# Side-chain replacements in an antibody Fv against a WYL domain protein

The target is a WYL domain-containing protein from Bacillaceae: MDGLLQRSIEENIPLEMIYLSENQELSQRKLIIKDLNDEYIIAYCLLRKQIRTFRRENILSIMPENRSKRPFLH

The starting binder is an antibody Fv with heavy and light variable domains: VH: EVQLVQSGAEVKKPGSSVKVSCKASGGTFSSSLISWVRQAPGQGLEWMGVILTDFRVANYAQKFQGRVTITADESTSTAYMELSSLRSEDTAVYYCARLNKRRLTLDYWGQGTLVTVSS VL: NFMLTQPHSVSESPGKTVTISCTRSSGSIDKKLLQWYQQRPGSAPTTVIYEASKRPSGVPDRFSGSIDSSSNSASLTISGLKTEDEADYYCQSWDLDTSSAVFGGGTKLTVL

A model of the two together, with the target as the first chain:
């Protein structure tokens, strides 16, 4: 996870994130990571065009946005 | 060393607009988070909004939504805050401040710009 | 959506210890998102504590910070008070959903 976050910072790579909010709601977000520390990340949310801060412990999954390949089932 | 230098004091009439500049030197302006914070005389600090300079995307405090516009110009390393429909209650010192993204602290502050709104 | 409440003023004599409180109105206070700033008259604020208890380089170790989860509050403690510590002090936290700063109302410290 840390290597992917760092690449997003350095290369402006869009990521897809599944996040558990403070209200226990799941959401899927497309974002570019702008910086991080050991507990938080600061990101630009592409769809809403907003700056957000996320708790790293609440990230359930994160992956590169795959624009050039078809995702496989599973 | 990062330095933020703001434009000079302004006197404005109610109903007009003011645009305050914040020029950054030292360090990298790109991918910076620049906040605007105001302080009315004898009062506390009030956050107005933030801009991400490379994407030129801003978040605004709800209180100022619709009256404030925060912009950035990478070619001059300058952020701007424009406040419209000015009222006497907008008399304040306006600060720009750069976020230290690793600590989540506002570590670099401009000197402040006094904006006086009077008739 | 939360407020940070500080006392309006505190005073204490040189050499003594003062504590300034900062209480969060809703949601749990988070040490990793809690900062303290010092503002001397006529100057911009400067950071004296980050992550509730850590000092930036150049800040004397007589400045310290802590969290009390049971009262949902943070404290800034200044020991060995000096007249140069006379300033306004602000706690600050973040609303993560908007990446916005929330400041306490500020506390004027007078060193008598």
């Amino acid at each position: 996870m840390d290597g992917l976050l760092q690449r997003s910072i350095e290369e402006n790579i869009p990521l897809e994130m599944i996040y558990l909010s403070e209200n226990q709601e799941l959401s899927q977000r497309k974002l570019i990571i702008k910086d991080l520390n050991d507990e938080y990340i600061i990101a630009y949310c592409l769809l809403r065009k907003q700056i957000r801060t996320f708790r790293r412990e609440n990230i359930l999954s994160i992956m590169p946005e795959n624009r050039s390949k078809r995702p496989f089932l599973h | 060393e990062v330095q933020l230098v703001q434009s000079g004091a302004e006197v404005k009439k109610p109903g007009s607009s003011v645009k305050v500049s914040c020029k950054a030197s030292g360090g990298t302006f790109s991918s910076s988070l620049i906040s605007w914070v105001r302080q009315a005389p004898g009062q506390g600090l009030e956050w107005m909004g933030v801009i991400l300079t490379d994407f030129r995307v801003a978040n605004y405090a709800q209180k100022f939504q619709g009256r404030v516009t925060i912009t950035a110009d990478e070619s001059t390393s300058t952020a701007y805050m424009e406040l419209s429909s000015l009222r006497s209650e907008d008399t304040a010192v306006y600060y720009c401040a750069r976020l230290n993204k690793r600590r989540l602290t506002l570590d670099y502050w401009g000197q402040g710009t006094l904006v006086t709104v009077s008739s | 959506n939360f407020m940070l409440t500080q006392p309006h003023s505190v005073s204490e004599s040189p050499g003594k210890t003062v504590t300034i409180s900062c209480t969060r109105s809703s949601g749990s206070i988070d040490k990793k998102l809690l900062q303290w700033y010092q503002q001397r008259p006529g100057s911009a604020p400067t950071t004296v504590i980050y992550e509730a208890s850590k000092r930036p380089s150049g800040v004397p170790d007589r400045f310290s910070g802590s969290i009390d989860s049971s009262s949902n509050s943070a404290s800034l403690t200044i020991s060995g008070l000096k007249t140069e510590d006379e300033a306004d002090y602000y706690c600050q936290s973040w609303d993560l959903d908007t990446s916005s700063a929330v400041f306490g109302g500020g506390t004027k410290l007078t060193v008598l």

The site lies mostly on target strands between Ile32 and Arg55. Target Tyr40, Ile42, Tyr44 and Ile51 offer packing surfaces, while target Lys34, Asp35, Thr53 and Arg55 offer polar partners.

Every structure and binding outcome described here is computed rather than measured. Residues are numbered sequentially along each chain, and each mutant is compared with the parent sequence, meaning the best design up to that point.

## Heavy CDR-H3 and CDR-H2

Replacing heavy Lys101 with Ala leaves predicted affinity about the same. The lysine, in CDR-H3, lies against target Asp35 and Ile42, whereas alanine reaches only Asp35. The extra reach appears dispensable, but the parent sequence is retained.

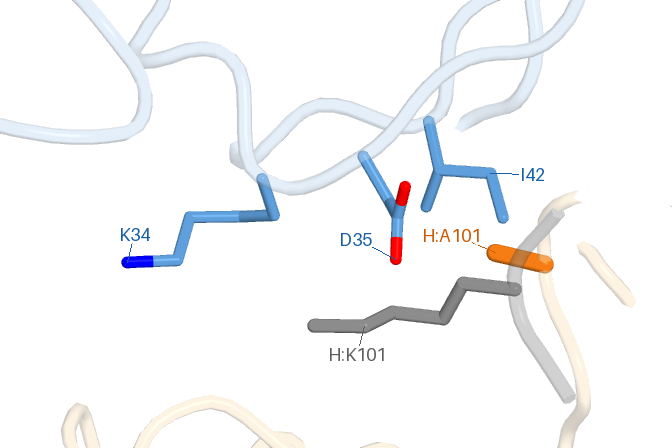
Heavy Lys101 to Ala, with the old side chain gray, the new one orange, and target Lys34, Asp35 and Ile42 blue. Only one of the repeated predictions is pictured each time, with dashes for its possible hydrogen bonds; the text follows the consensus of the predictions, so the two can differ.

Heavy Asn59 to Phe, in CDR-H2, is predicted to weaken binding greatly. Asparagine rests against target Ile51 and hydrogen-bonds to its backbone. A phenyl ring cannot make that bond, a plausible cause, although the model cannot place this mutant reliably.

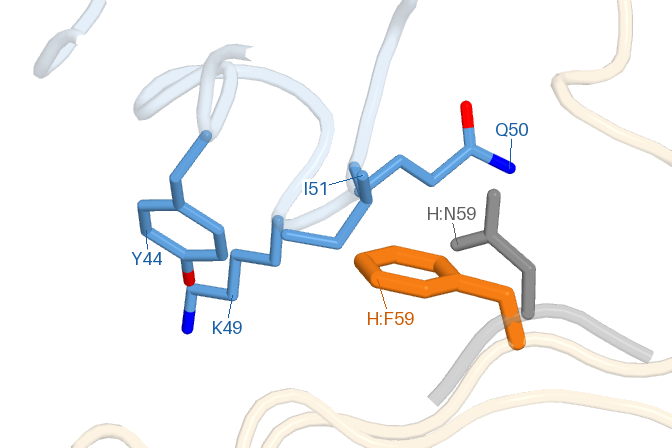
Heavy Asn59 to Phe, with target Tyr44, Lys49, Gln50 and Ile51.

## Light CDR-L3 and heavy CDR-H2

Light Asp97 to Leu performs much like the parent sequence in silico and is not kept. This CDR-L3 aspartate makes a backbone hydrogen bond with target Arg52. Leucine has no persistent contact, so the bond seems to contribute little.

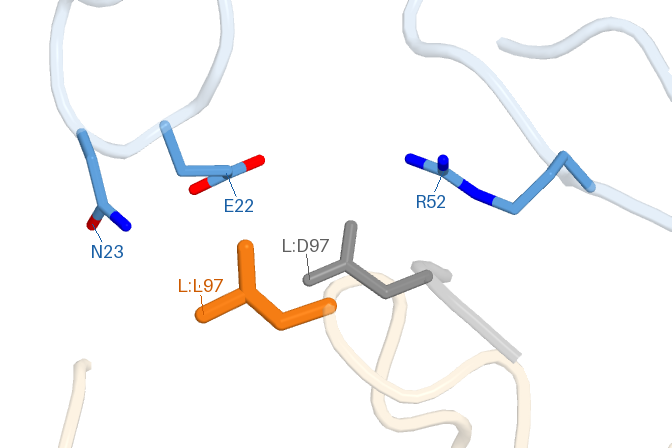
Light Asp97 to Leu, with target Glu22, Asn23 and Arg52.

With heavy Phe55 to Met, predicted affinity is essentially unchanged. Both side chains lie against target Ile32 and Tyr44, suggesting that a long, flexible hydrophobic group can stand in for the ring in CDR-H2. Phenylalanine stays.

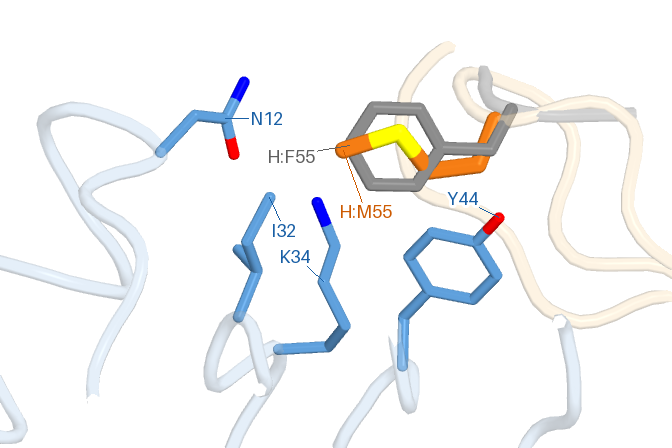
Heavy Phe55 to Met, with target Asn12, Ile32, Lys34 and Tyr44.

Light Ser99 to Tyr underperforms in silico. The serine, in CDR-L3, touches target Ile51 and hydrogen-bonds to both the side chain and backbone of target Thr53. The mutant has no dependable modelled arrangement, but tyrosine is probably too long to put its hydroxyl in the same place.

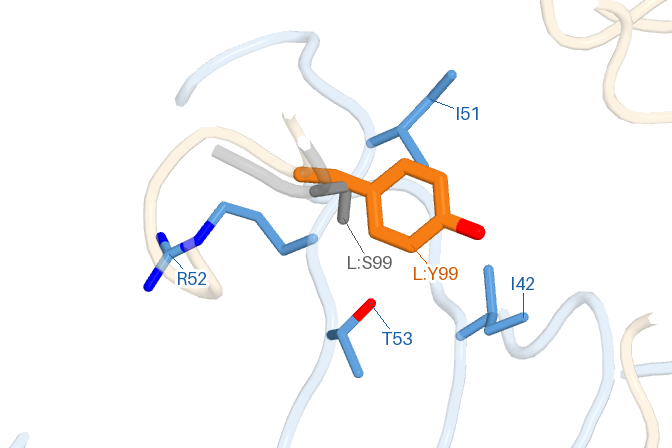
Light Ser99 to Tyr, with target Ile42, Ile51, Arg52 and Thr53.

## Around target Tyr40

Light Lys32 to Asn, in CDR-L1, is predicted to strengthen binding. Either residue sits against target Glu39 and Tyr40, so the contacts do not explain the gain. This mutant becomes the parent sequence.

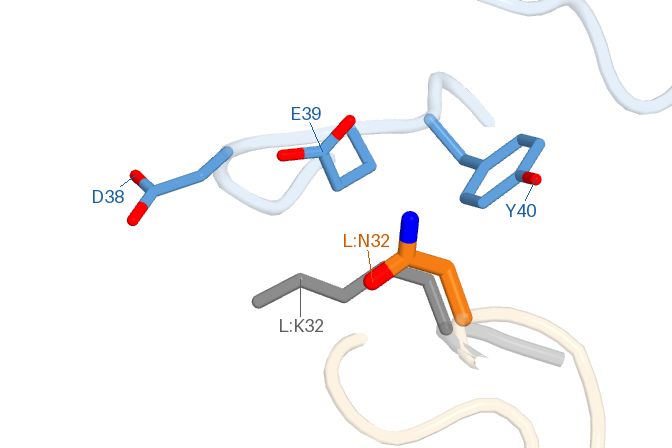
Light Lys32 to Asn, with target Asp38, Glu39 and Tyr40.

Heavy Leu104 to Phe raises predicted affinity and is carried forward. In CDR-H3, leucine covers target Tyr40 and Ile42; phenylalanine keeps both and extends to target Thr53. Light Trp94 also gains packing and a hydrogen bond with that threonine, and light Ser99 recovers its bond to the threonine's backbone. The broader ring may fill this space better and help seat the neighbouring light-chain loop.

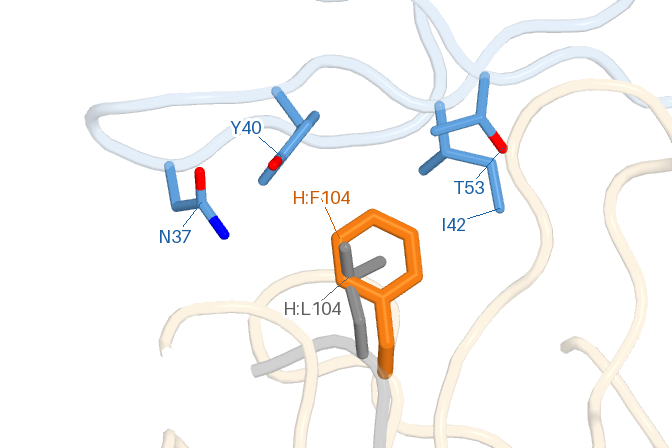
Heavy Leu104 to Phe, with target Asn37, Tyr40, Ile42 and Thr53.

## Along target Ile32 to Asn37

Heavy Arg102 to Gly is about as likely to bind as the parent sequence, by the model, and is not adopted. The CDR-H3 arginine forms a salt bridge with target Asp35 and a backbone hydrogen bond with target Asn37. Glycine makes a backbone bond with Asp35 instead, while heavy Phe104 trades target Thr53 for Asp35 and Leu36. This rearrangement may offset the lost charge pair.

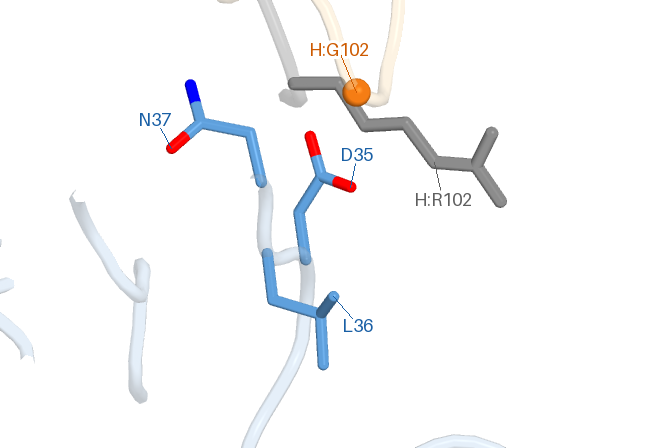
Heavy Arg102 to Gly, with target Asp35, Leu36 and Asn37.

For heavy Phe55 to Ile, predicted affinity is much lower. The ring in the current parent sequence spans target Asn12, Ile32, Lys34 and Tyr44. Isoleucine keeps only the last two, and heavy Ser31 loses its hydrogen bond to target Lys34. Since methionine reaches target Ile32 and is tolerated, the position seems to need length as well as hydrophobicity.

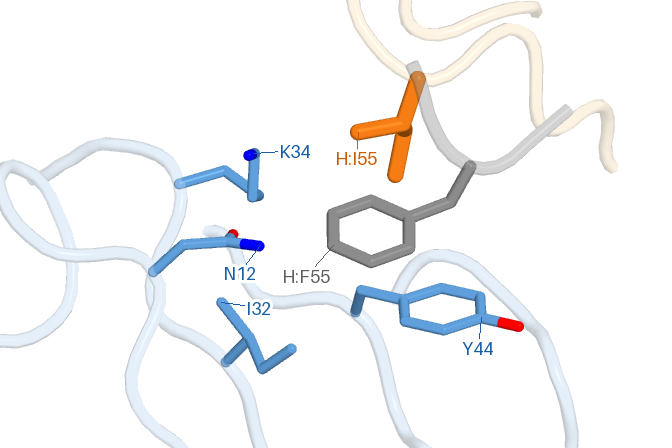
Heavy Phe55 to Ile, with target Asn12, Ile32, Lys34 and Tyr44.

## The light chain beside target Arg55

Light Leu96 to Ile outperforms the parent sequence in silico and takes its place. Both isomers contact target Tyr40, Thr53 and Arg55 from CDR-L3, and light Ser99 loses a hydrogen bond to the backbone of target Ile51. Branching nearer the main chain may suit the loop, but the contacts offer no clear explanation.

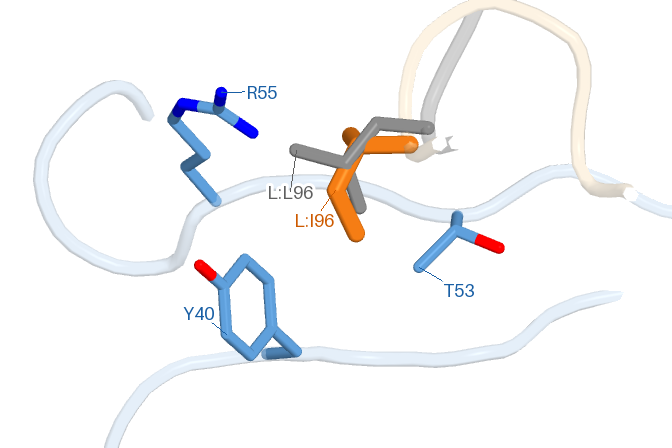
Light Leu96 to Ile, with target Tyr40, Thr53 and Arg55.

Changing light Asp30 to Leu makes little difference to predicted binding, and aspartate remains. Its hydrogen bond to target Tyr40 gives way to glancing contact with target Tyr40 and Arg55. Nearby in CDR-L1, light Asn32 gains a hydrogen bond to target Glu39, which may compensate.

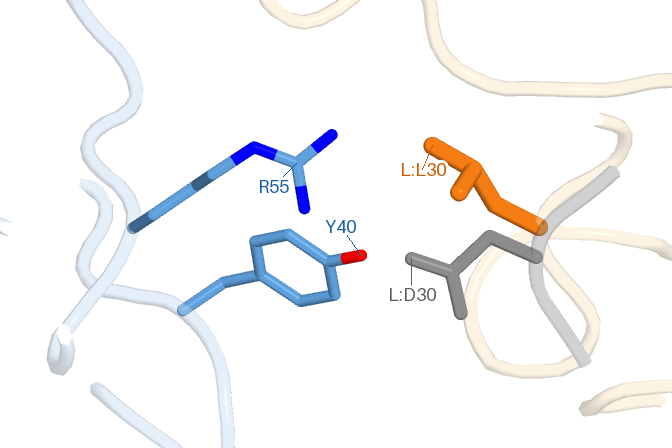
Light Asp30 to Leu, with target Tyr40 and Arg55.

## Polar contacts of the heavy chain

Heavy Asn59 to Ser makes the Fv less likely to bind, by the model. Serine only grazes target Ile51 and lacks the bond to its backbone, while heavy Val57 loses contact with target Lys49. Although polar, serine is probably too short to do the amide's work.

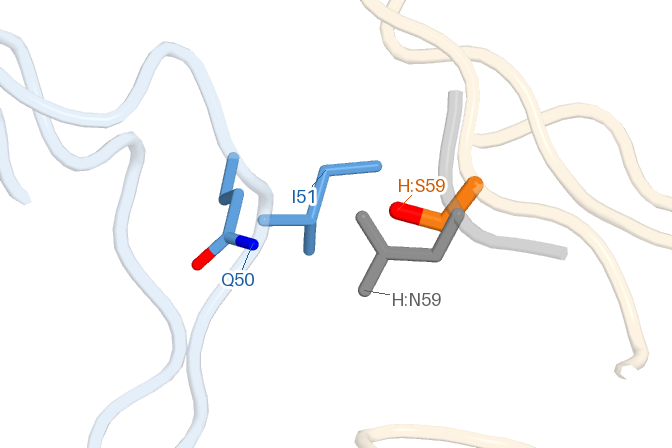
Heavy Asn59 to Ser, with target Gln50 and Ile51.

Heavy Asp54 to Tyr lowers predicted affinity sharply. The CDR-H2 aspartate pairs with target Lys34, whereas the neutral tyrosine merely brushes target Asn12. The salt bridge from heavy Arg102 to target Asp35 also disappears. Because the glycine mutant tolerates losing that second bridge, the lost lysine pairing or the added bulk is the likelier cause.

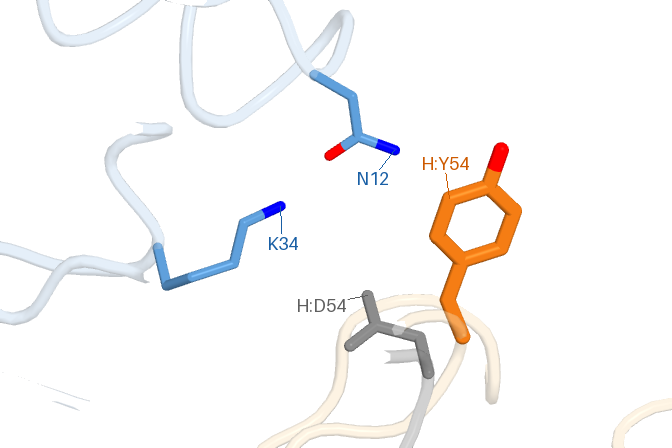
Heavy Asp54 to Tyr, with target Asn12 and Lys34.

Heavy Arg102 to Trp is predicted to weaken binding. Tryptophan exchanges the salt bridge with target Asp35 for a backbone bond and reaches target Gln6, Ile9 and Leu36. Meanwhile, heavy Val57 shifts from target Lys49 and Gln50 to Ile51. Glycine also lacks the charge, so the penalty more plausibly comes from accommodating the large indole.

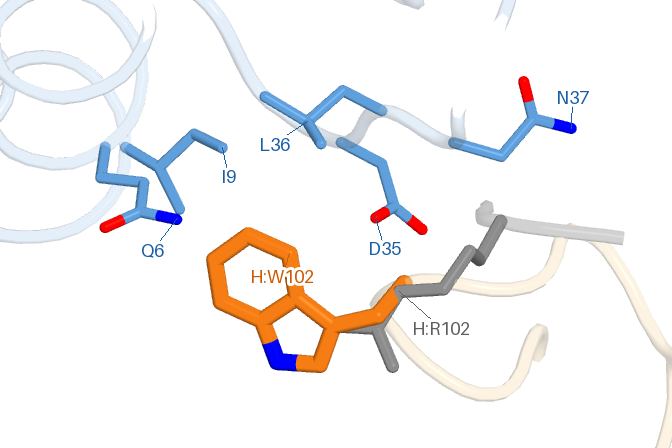
Heavy Arg102 to Trp, with target Gln6, Ile9, Asp35, Leu36 and Asn37.

## The target strand from Lys49 to Thr53

The heavy Asn59 to Tyr mutant underperforms by a wide margin in silico. Tyrosine loses the bond to the backbone of target Ile51 and finds no lasting contact of its own. Together with phenylalanine and serine, it suggests that this position needs both the size and the hydrogen-bonding geometry of asparagine.

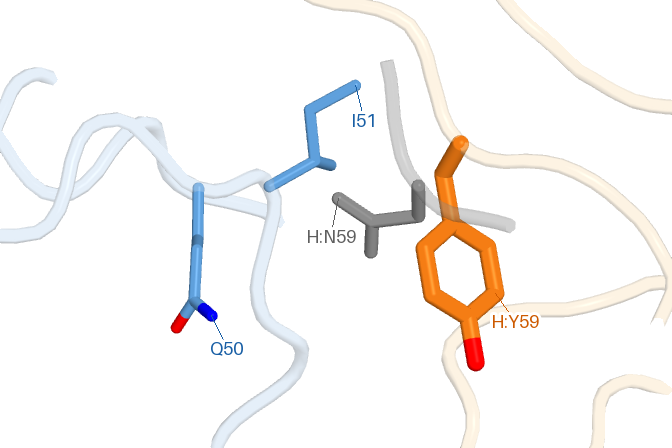
Heavy Asn59 to Tyr, with target Gln50 and Ile51.

With heavy Val57 to Glu, the model finds binding far less likely. The CDR-H2 valine lies against target Tyr44, Lys49 and Gln50. Glutamate keeps the first two contacts but forms no salt bridge with the lysine, so it may pay for partly burying an unpaired charge.

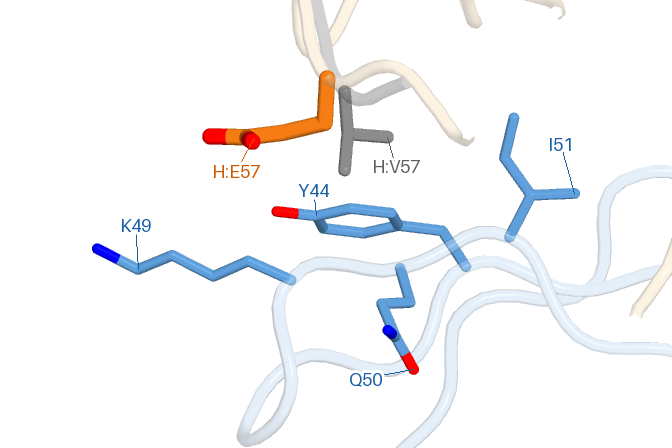
Heavy Val57 to Glu, with target Tyr44, Lys49, Gln50 and Ile51.

Light Ser99 to Arg brings a large drop in predicted affinity. Both hydrogen bonds to target Thr53 vanish, and the arginine lies against target Arg52, where like charges may repel. As with tyrosine, a long side chain seems unable to reproduce serine's close polar fit.

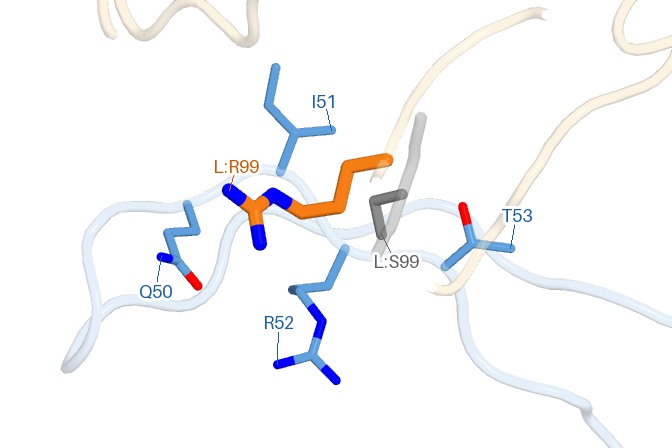
Light Ser99 to Arg, with target Gln50, Ile51, Arg52 and Thr53.

## The whole interface

The best design combines light Lys32 to Asn, heavy Leu104 to Phe and light Leu96 to Ile. It far outperforms the starting design in silico, and its interface is predicted with confidence.

Its sequence is: VH: EVQLVQSGAEVKKPGSSVKVSCKASGGTFSSSLISWVRQAPGQGLEWMGVILTDFRVANYAQKFQGRVTITADESTSTAYMELSSLRSEDTAVYYCARLNKRRFTLDYWGQGTLVTVSS VL: NFMLTQPHSVSESPGKTVTISCTRSSGSIDKNLLQWYQQRPGSAPTTVIYEASKRPSGVPDRFSGSIDSSSNSASLTISGLKTEDEADYYCQSWDIDTSSAVFGGGTKLTVL

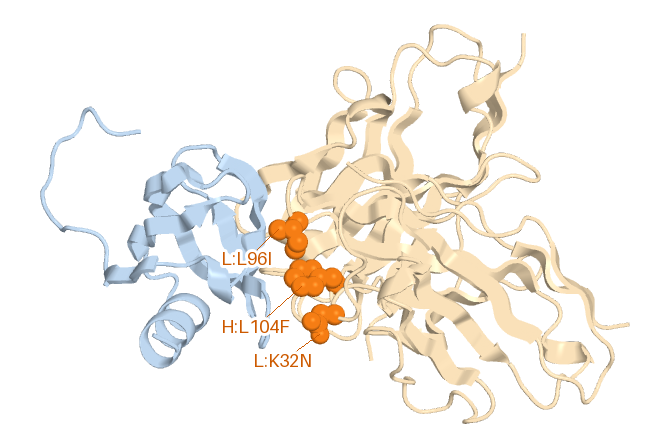
The final complex, with the target pale blue, the binder pale orange and side chains that differ from the start as orange spheres.

The predictions favor a binder that covers two hydrophobic patches. Around target Tyr40 and Thr53, they prefer an aromatic ring at heavy 104 and isoleucine at light 96, with asparagine nearby at light 32. Around target Tyr44, they favor a far-reaching nonpolar residue, Phe or Met, at heavy 55 and a compact valine at heavy 57.

Short polar side chains appear to anchor this packing: heavy Asp54 to target Lys34, heavy Asn59 to the backbone of target Ile51, and light Ser99 to target Thr53. Heavy 101 and 102 and light 30 and 97 seem more forgiving, since each accepts a very different residue.

By the model, the replacements to avoid are bulky residues at the three polar anchors, serine at heavy 59, isoleucine at heavy 55, glutamate at heavy 57 and tryptophan at heavy 102.